# Mutating an antibody Fv against Rpo5

The starting design is an antibody Fv that sits against the DNA-directed RNA polymerase subunit Rpo5, mainly through its heavy-chain loops. All structures and binding effects here are inferred by computation, not observed.

Target: MFGTEEFDVLKHNLVPEHRVLSPEEKEELKEKYNLRTLKQLPKMKVSDPAVIAVGGVIGDVIEITRSSPTAKETVYYRLVVR

Starting design: VH: QVQLVESGGGVVKPGGSLRVSCVVSGFTFEDYSMHWVRQAPGKGLEWVSSILPIDDETNYAESVKGRFTISRDNAKNSLYLQMNSLRAEDTAVYYCARGLYYPREGLWLDPWGQGTLVTVSS VL: QAVVTQPPSVSGAPGQRVIISCTGSGSNIIAGNYVHWYQQLPGTAPKLLIYGNSNRASGVPDRFSGSKSGTSASLAITGLQAEDEADYYCQSSIGNIIAVFGGGTKLTVL

Numbering runs sequentially along each chain. Heavy CDR1 faces target E27, K30 and R36–K39, and heavy CDR2 reaches target K39, I58, V81 and R82. Heavy CDR3 covers target V20–P23 and shares target V57 with light N96. Each mutant is compared with the parent sequence, meaning the best design so far.

## The heavy CDR2 and CDR3 loops

Problem: Heavy Y102 lies along target V20, L21 and S22, hydrogen-bonding to the V20 backbone. Does heavy Y102W improve predicted binding?

Solution: Yes, and it becomes the parent sequence. Tryptophan keeps those contacts and reaches target P23, probably because its larger ring covers more surface. Elsewhere, heavy E30 gains a salt bridge with target R36.

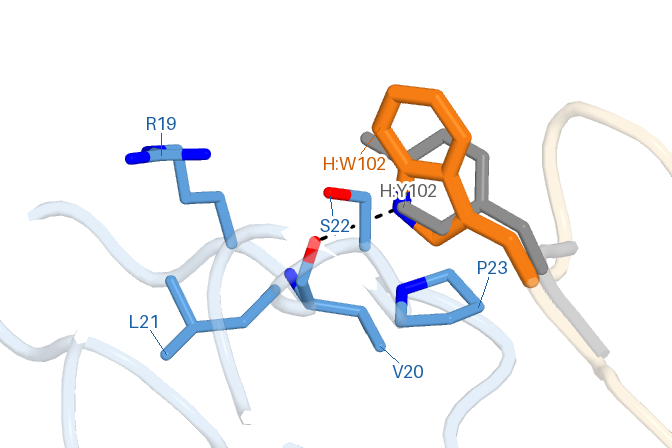
Heavy Y102W beside target V20–P23, with the old side chain gray, the new one orange and target residues blue. In every panel, a dashed line is a polar contact in that particular model; the text counts only contacts that most of the models share.

Problem: Heavy L52, in CDR2, has no steady target contact. Should heavy L52Y be considered a predicted gain of binding?

Solution: No, a large loss. The mutant cannot be placed reliably on the target, and the contacts do not explain why.

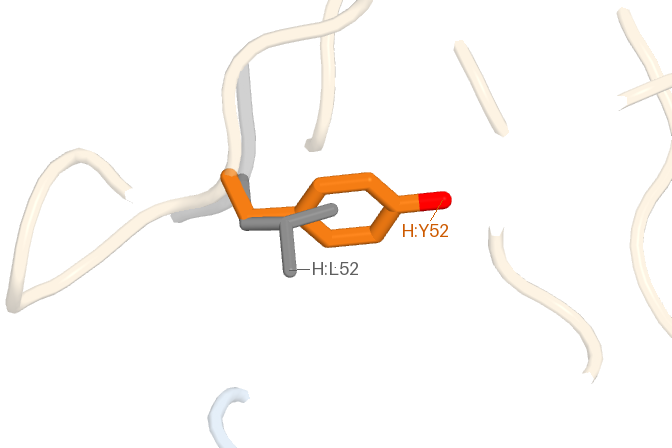
Heavy L52Y overlaid on the parent's pose, with no target residue near enough to draw.

Problem: Heavy P53 grazes target I58 and G59. What is heavy P53A likely to do to binding?

Solution: Likely nothing, so proline stays. Alanine still brushes target I58, and such marginal contact probably contributes little.

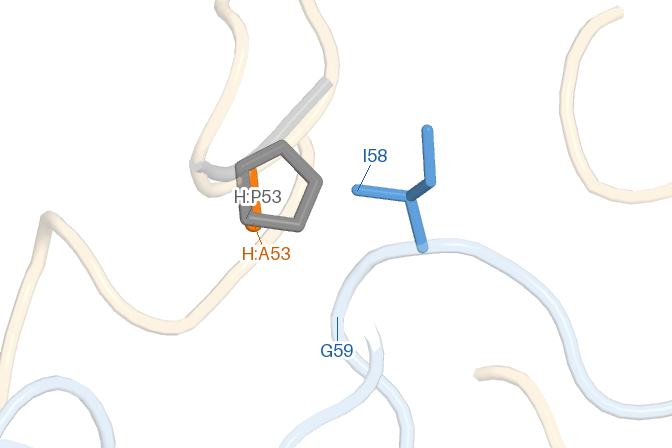
Heavy P53A near target I58 and G59.

Problem: Heavy Y32 hydrogen-bonds to target E27, heavy Y101 touches target V57, and heavy P103 meets target V20 and G55. True or false: heavy Y32F/Y101R/P103F is predicted to outperform the parent sequence.

Solution: False; it falls far behind, with no dependable binding arrangement. The lost hydroxyl, added charge or extra bulk could each be responsible.

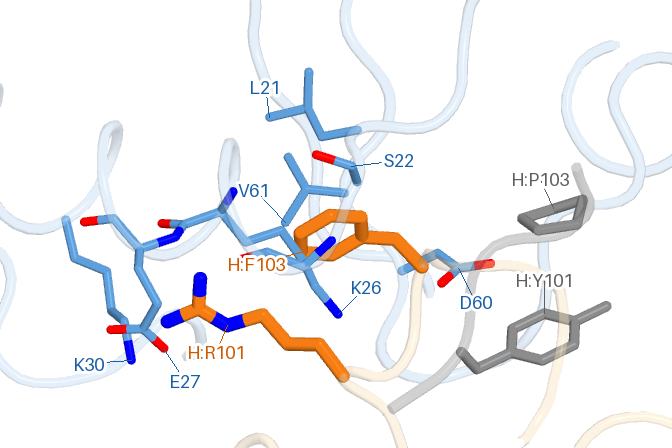
Heavy P103F and Y101R overlaid on the parent's pose, with target L21–P23, K26, E27, K30 and D60.

Problem: Heavy L52 makes no steady contact, while heavy P103 rests against target V20 and G55. Should heavy L52Y/P103G go into affinity maturation?

Solution: Yes; predicted binding rises, and both mutations enter the parent sequence. Heavy Y52 still lacks steady contact, but the heavy G103 backbone hydrogen-bonds to target D60. Heavy Y101 gains a bond to the target I58 backbone, and heavy R104 meets target G55. Since L52Y alone fares badly, glycine makes the difference, perhaps by supplying flexibility and the backbone NH that proline lacks.

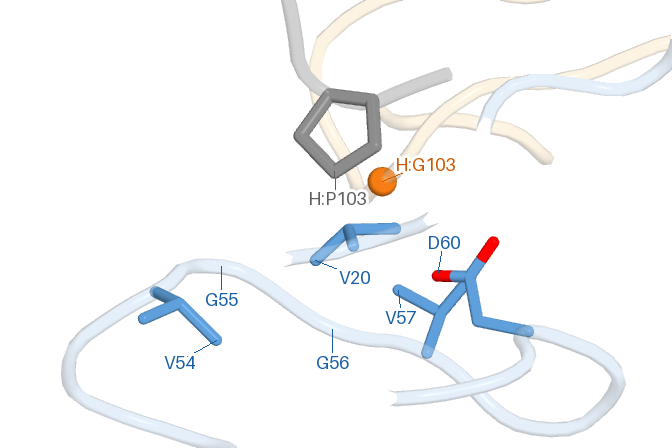
Heavy P103G near target V20, G55, V57 and D60.

Problem: Heavy W102 covers target V20–P23, while heavy Y52 and light A99 have no steady contacts. Does heavy Y52L/W102Y with light A99V improve modelled binding?

Solution: No; it is about equal, and the parent sequence stands. Heavy Y102 lacks the target V20 bond and P23 contact, while heavy Y101 trades target V57 and I58 for G59. The contacts leave the tie unexplained.

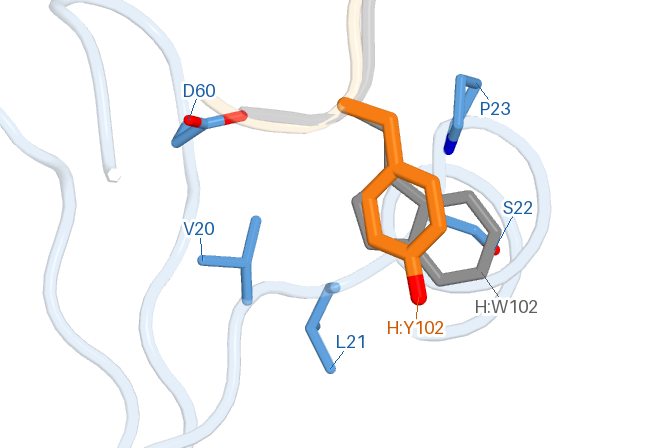
Heavy W102Y beside target V20–P23 and D60.

Problem: Heavy E105, in CDR3, has no steady target contact. Should heavy E105P count as a predicted gain of binding?

Solution: No, it loses heavily and finds no convincing placement. Proline restricts the backbone and may distort the loop that carries the neighboring contact residues.

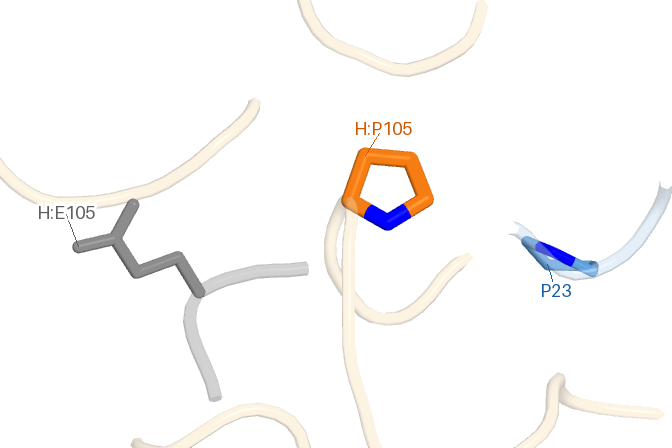
Heavy E105P overlaid on the parent's pose, near target P23.

## The basic residues and the V57–D60 stretch

Problem: Heavy D31 forms a salt bridge with target K30 and hydrogen-bonds to target T37 and the L38 backbone. Heavy D55 pairs with target R82. What is heavy D31K/D55T likely to do to binding?

Solution: Likely diminish it greatly; its position on the target becomes uncertain. Both acids are gone and lysine would face a positive patch, though the two effects cannot be separated.

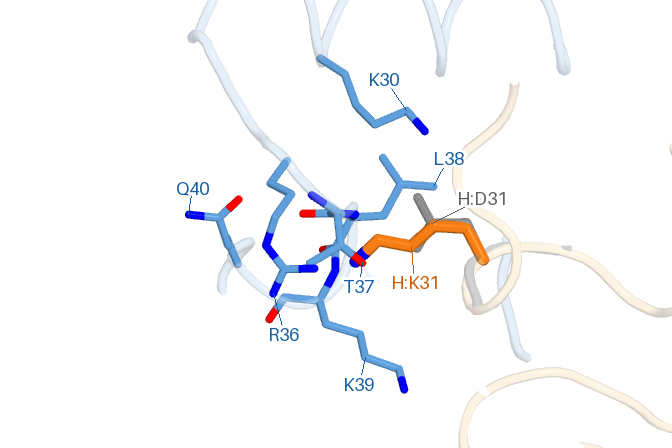
Heavy D31K overlaid on the parent's pose, with target K30 and R36–Q40.

Problem: Heavy Y101 touches target V57 and D60 and bonds to the I58 backbone. Light I30 and A99 have no steady contacts. True or false: heavy Y101Q with light I30G/A99V is predicted to outperform the parent sequence.

Solution: True, and all three mutations carry forward. Heavy Q101 keeps the I58 bond, meets target G59 and hydrogen-bonds to target D60, while heavy R104 gains a bond to the target I52 backbone. Neither light residue makes steady contact. Glutamine's amide plausibly suits this polar site, but this mutant alone cannot assign credit.

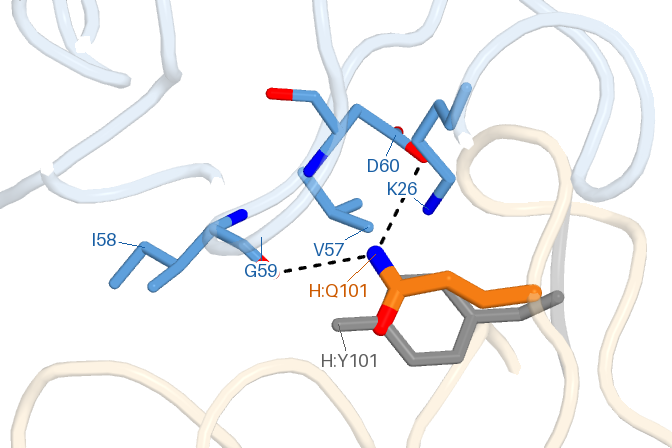
Heavy Y101Q beside target K26 and V57–D60.

Problem: Heavy Q101 bonds to the target I58 backbone and to D60, and touches G59. Should heavy Q101Y go into affinity maturation?

Solution: No; it is predicted to weaken binding. Tyrosine lies against target V57, G59 and D60 without either hydrogen bond. This lone reversion shows that glutamine matters, probably through its polar contacts.

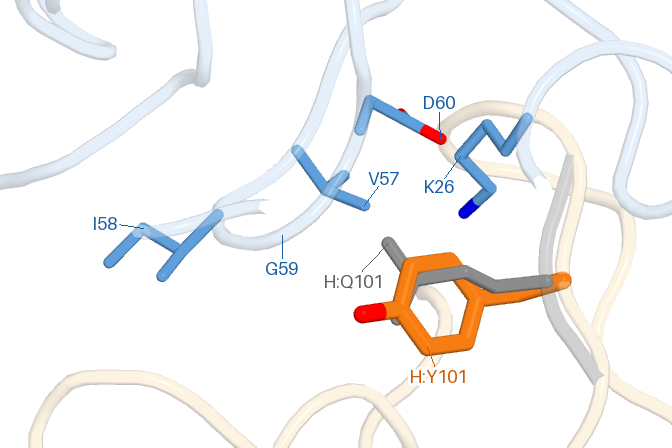
Heavy Q101Y beside target K26 and V57–D60.

Problem: Heavy P53 skims target I58 and G59, and light N96 touches target V57. Does heavy P53R with light N96F improve predicted binding?

Solution: No, it is a regression. Light F96 still meets V57, while heavy R53 just reaches target K39. Like charges may repel there, but neither mutation is tested alone.

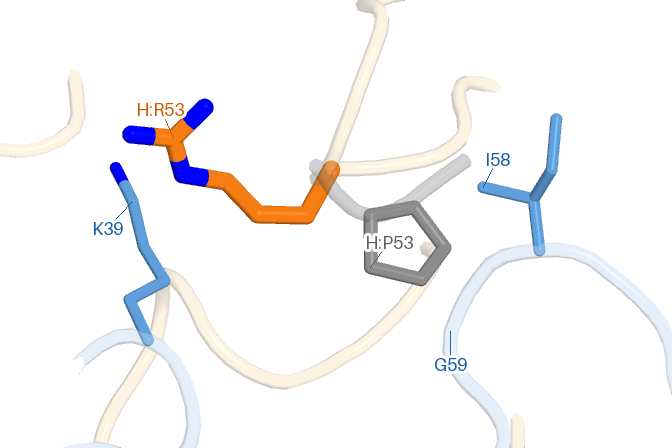
Heavy P53R near target K39, I58 and G59.

Problem: Heavy Q101 bonds to target I58 and D60, and heavy W102 bonds to target V20 while covering V20–P23. Should heavy Q101Y/W102Y be considered a predicted gain of binding?

Solution: No, it loses much more than Q101Y alone. Heavy Y101 keeps the I58 bond but not the D60 bond. Heavy Y102 still spans V20–P23 without its hydrogen bond, suggesting that tryptophan sits more securely in this background.

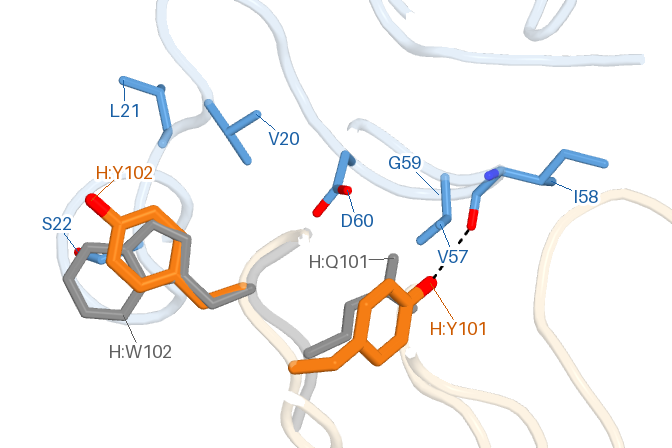
Heavy W102Y and Q101Y with target V20–S22 and V57–D60.

## Heavy CDR1 and the rim of CDR3

Problem: Heavy D31 and D55 pair with target K30 and R82, respectively, and heavy I54 nestles among target K39, I58, L79 and V81. What is heavy D31G/I54V/D55L likely to do to binding?

Solution: Likely diminish it sharply, with no trustworthy complex emerging. Removing the salt bridges and shrinking a hydrophobic side chain could all contribute.

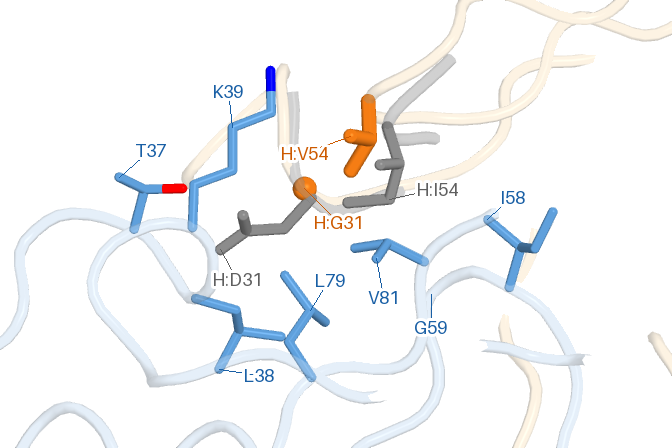
Heavy I54V and D31G overlaid on the parent's pose, with target T37–K39, I58, L79 and V81.

Problem: Heavy D31 engages target K30, T37 and L38. True or false: heavy D31E is predicted to outperform the parent sequence.

Solution: False; the two roughly tie, and aspartate stays. Glutamate preserves these interactions, which suggests that the shared carboxylate is what counts. However, it approaches the like-charged target E27, heavy T28 loses target R36 and T37, and heavy E30 loses its T37 hydrogen bond.

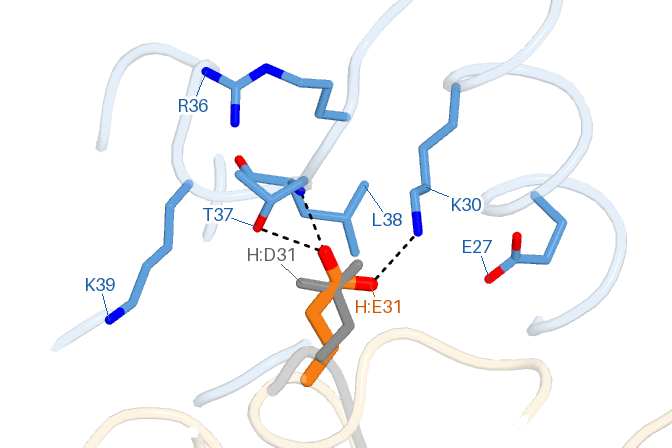
Heavy D31E among target E27, K30 and R36–K39.

Problem: Heavy E30 forms salt bridges with target R36 and K39 and hydrogen-bonds to T37. Should heavy E30D go into affinity maturation?

Solution: No; predicted binding drops steeply, and the placement becomes unreliable. The charge is unchanged, so aspartate may simply be too short to reach these partners.

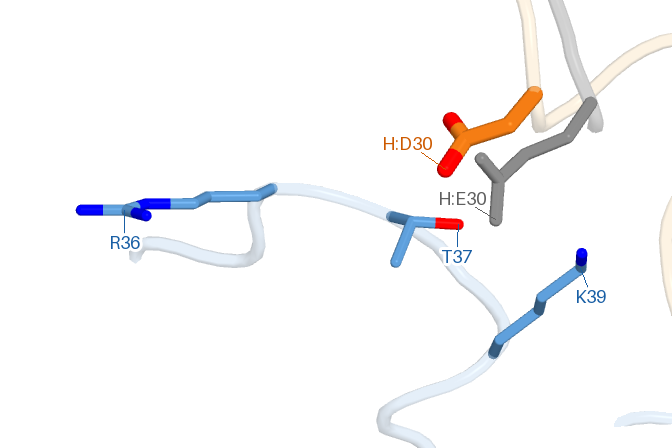
Heavy E30D overlaid on the parent's pose, with target R36, T37 and K39.

Problem: Heavy Q101 holds target I58–D60, heavy W102 covers target V20–P23, and light V99 has no steady contact. Does heavy Q101Y/W102Y with light V99A improve computed binding?

Solution: No, it is a large regression. Heavy Y101 bonds to target I58 but misses D60, and heavy Y102 lacks the V20 bond and P23 contact. Heavy I54 also loses target K39, and heavy R104 loses target I52. The paired tyrosines fare similarly without V99A, so they are the likely cause.

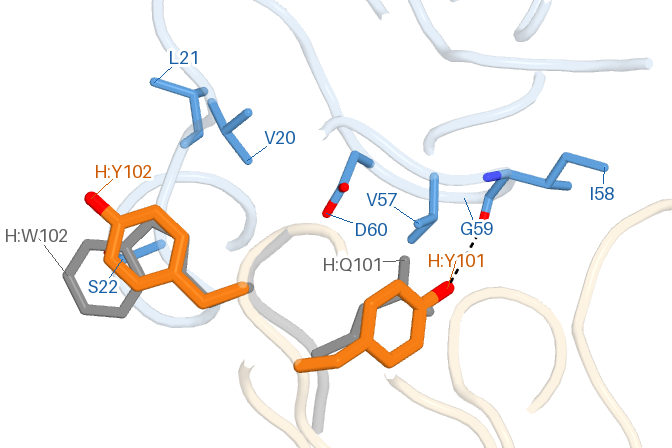
Heavy W102Y and Q101Y beside target V20–S22 and V57–D60.

Problem: Heavy D31 engages target K30, T37 and L38, while heavy R104 bonds to the backbones of target I52 and G55. Should heavy D31T/R104F count as a predicted gain of binding?

Solution: No, it loses badly and has no well-defined binding mode. Threonine cannot form a salt bridge and phenylalanine's side chain cannot donate hydrogen bonds; either loss might suffice.

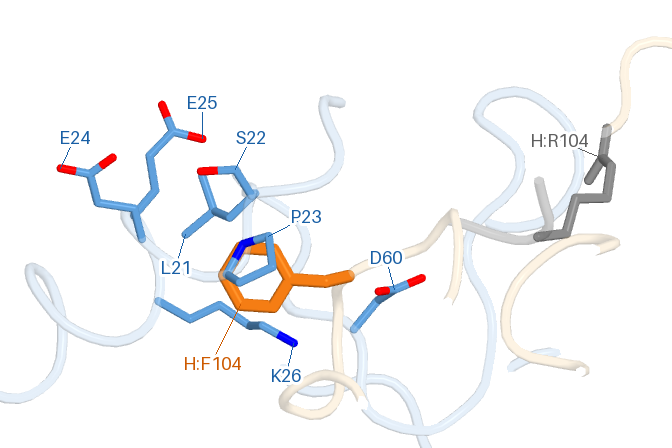
Heavy R104F overlaid on the parent's pose, with target L21–K26 and D60.

Problem: Heavy W108 rests against target P23. What is heavy W108Y likely to do to binding?

Solution: Likely diminish it. Tyrosine only grazes P23, heavy Q101 loses target G59, and heavy W102 loses target L21. The larger ring may both cover the proline and brace CDR3.

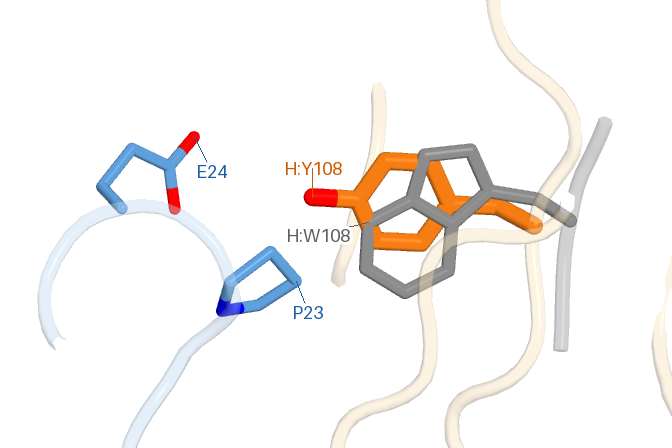
Heavy W108Y near target P23 and E24.

## The whole interface

The best design carries heavy L52Y/Y101Q/Y102W/P103G and light I30G/A99V. It is predicted to bind far better than the starting design, through a confidently modelled interface.

Final design: VH: QVQLVESGGGVVKPGGSLRVSCVVSGFTFEDYSMHWVRQAPGKGLEWVSSIYPIDDETNYAESVKGRFTISRDNAKNSLYLQMNSLRAEDTAVYYCARGLQWGREGLWLDPWGQGTLVTVSS VL: QAVVTQPPSVSGAPGQRVIISCTGSGSNIGAGNYVHWYQQLPGTAPKLLIYGNSNRASGVPDRFSGSKSGTSASLAITGLQAEDEADYYCQSSIGNIIVVFGGGTKLTVL

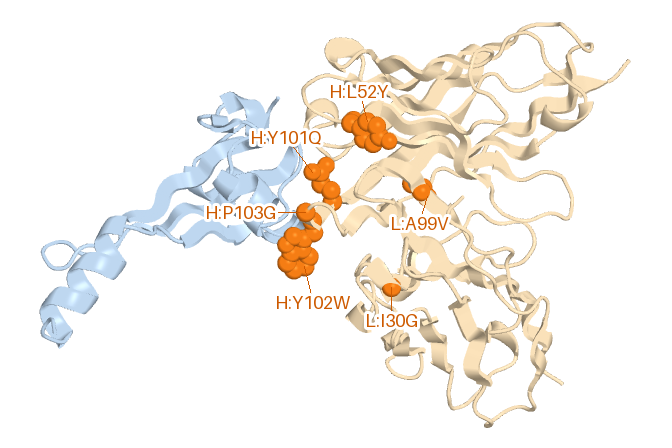
The final complex, with the target pale blue, the binder pale orange and side chains that differ from the start as orange spheres.

The predictions favor acids facing the target's basic residues: glutamate at heavy 30 for R36 and K39, and aspartate or glutamate at heavy 31 for K30. They also support keeping heavy D55 against target R82 and heavy I54 against target I58, L79 and V81, although these change only in combinations.

In heavy CDR3, they favor tryptophans at 102 and 108 over target V20–P23, with glutamine at 101 and glycine at 103 bonding to target D60. Heavy R104 adds bonds to the target's I52 and G55 backbone. The light-chain mutations have no demonstrated benefit of their own.

The predictions argue against shortening heavy E30, removing the acid at heavy 31, or returning to tyrosine at heavy 101. Positions without steady contacts also need care: heavy E105P fares badly, as does heavy L52Y while proline remains at heavy 103.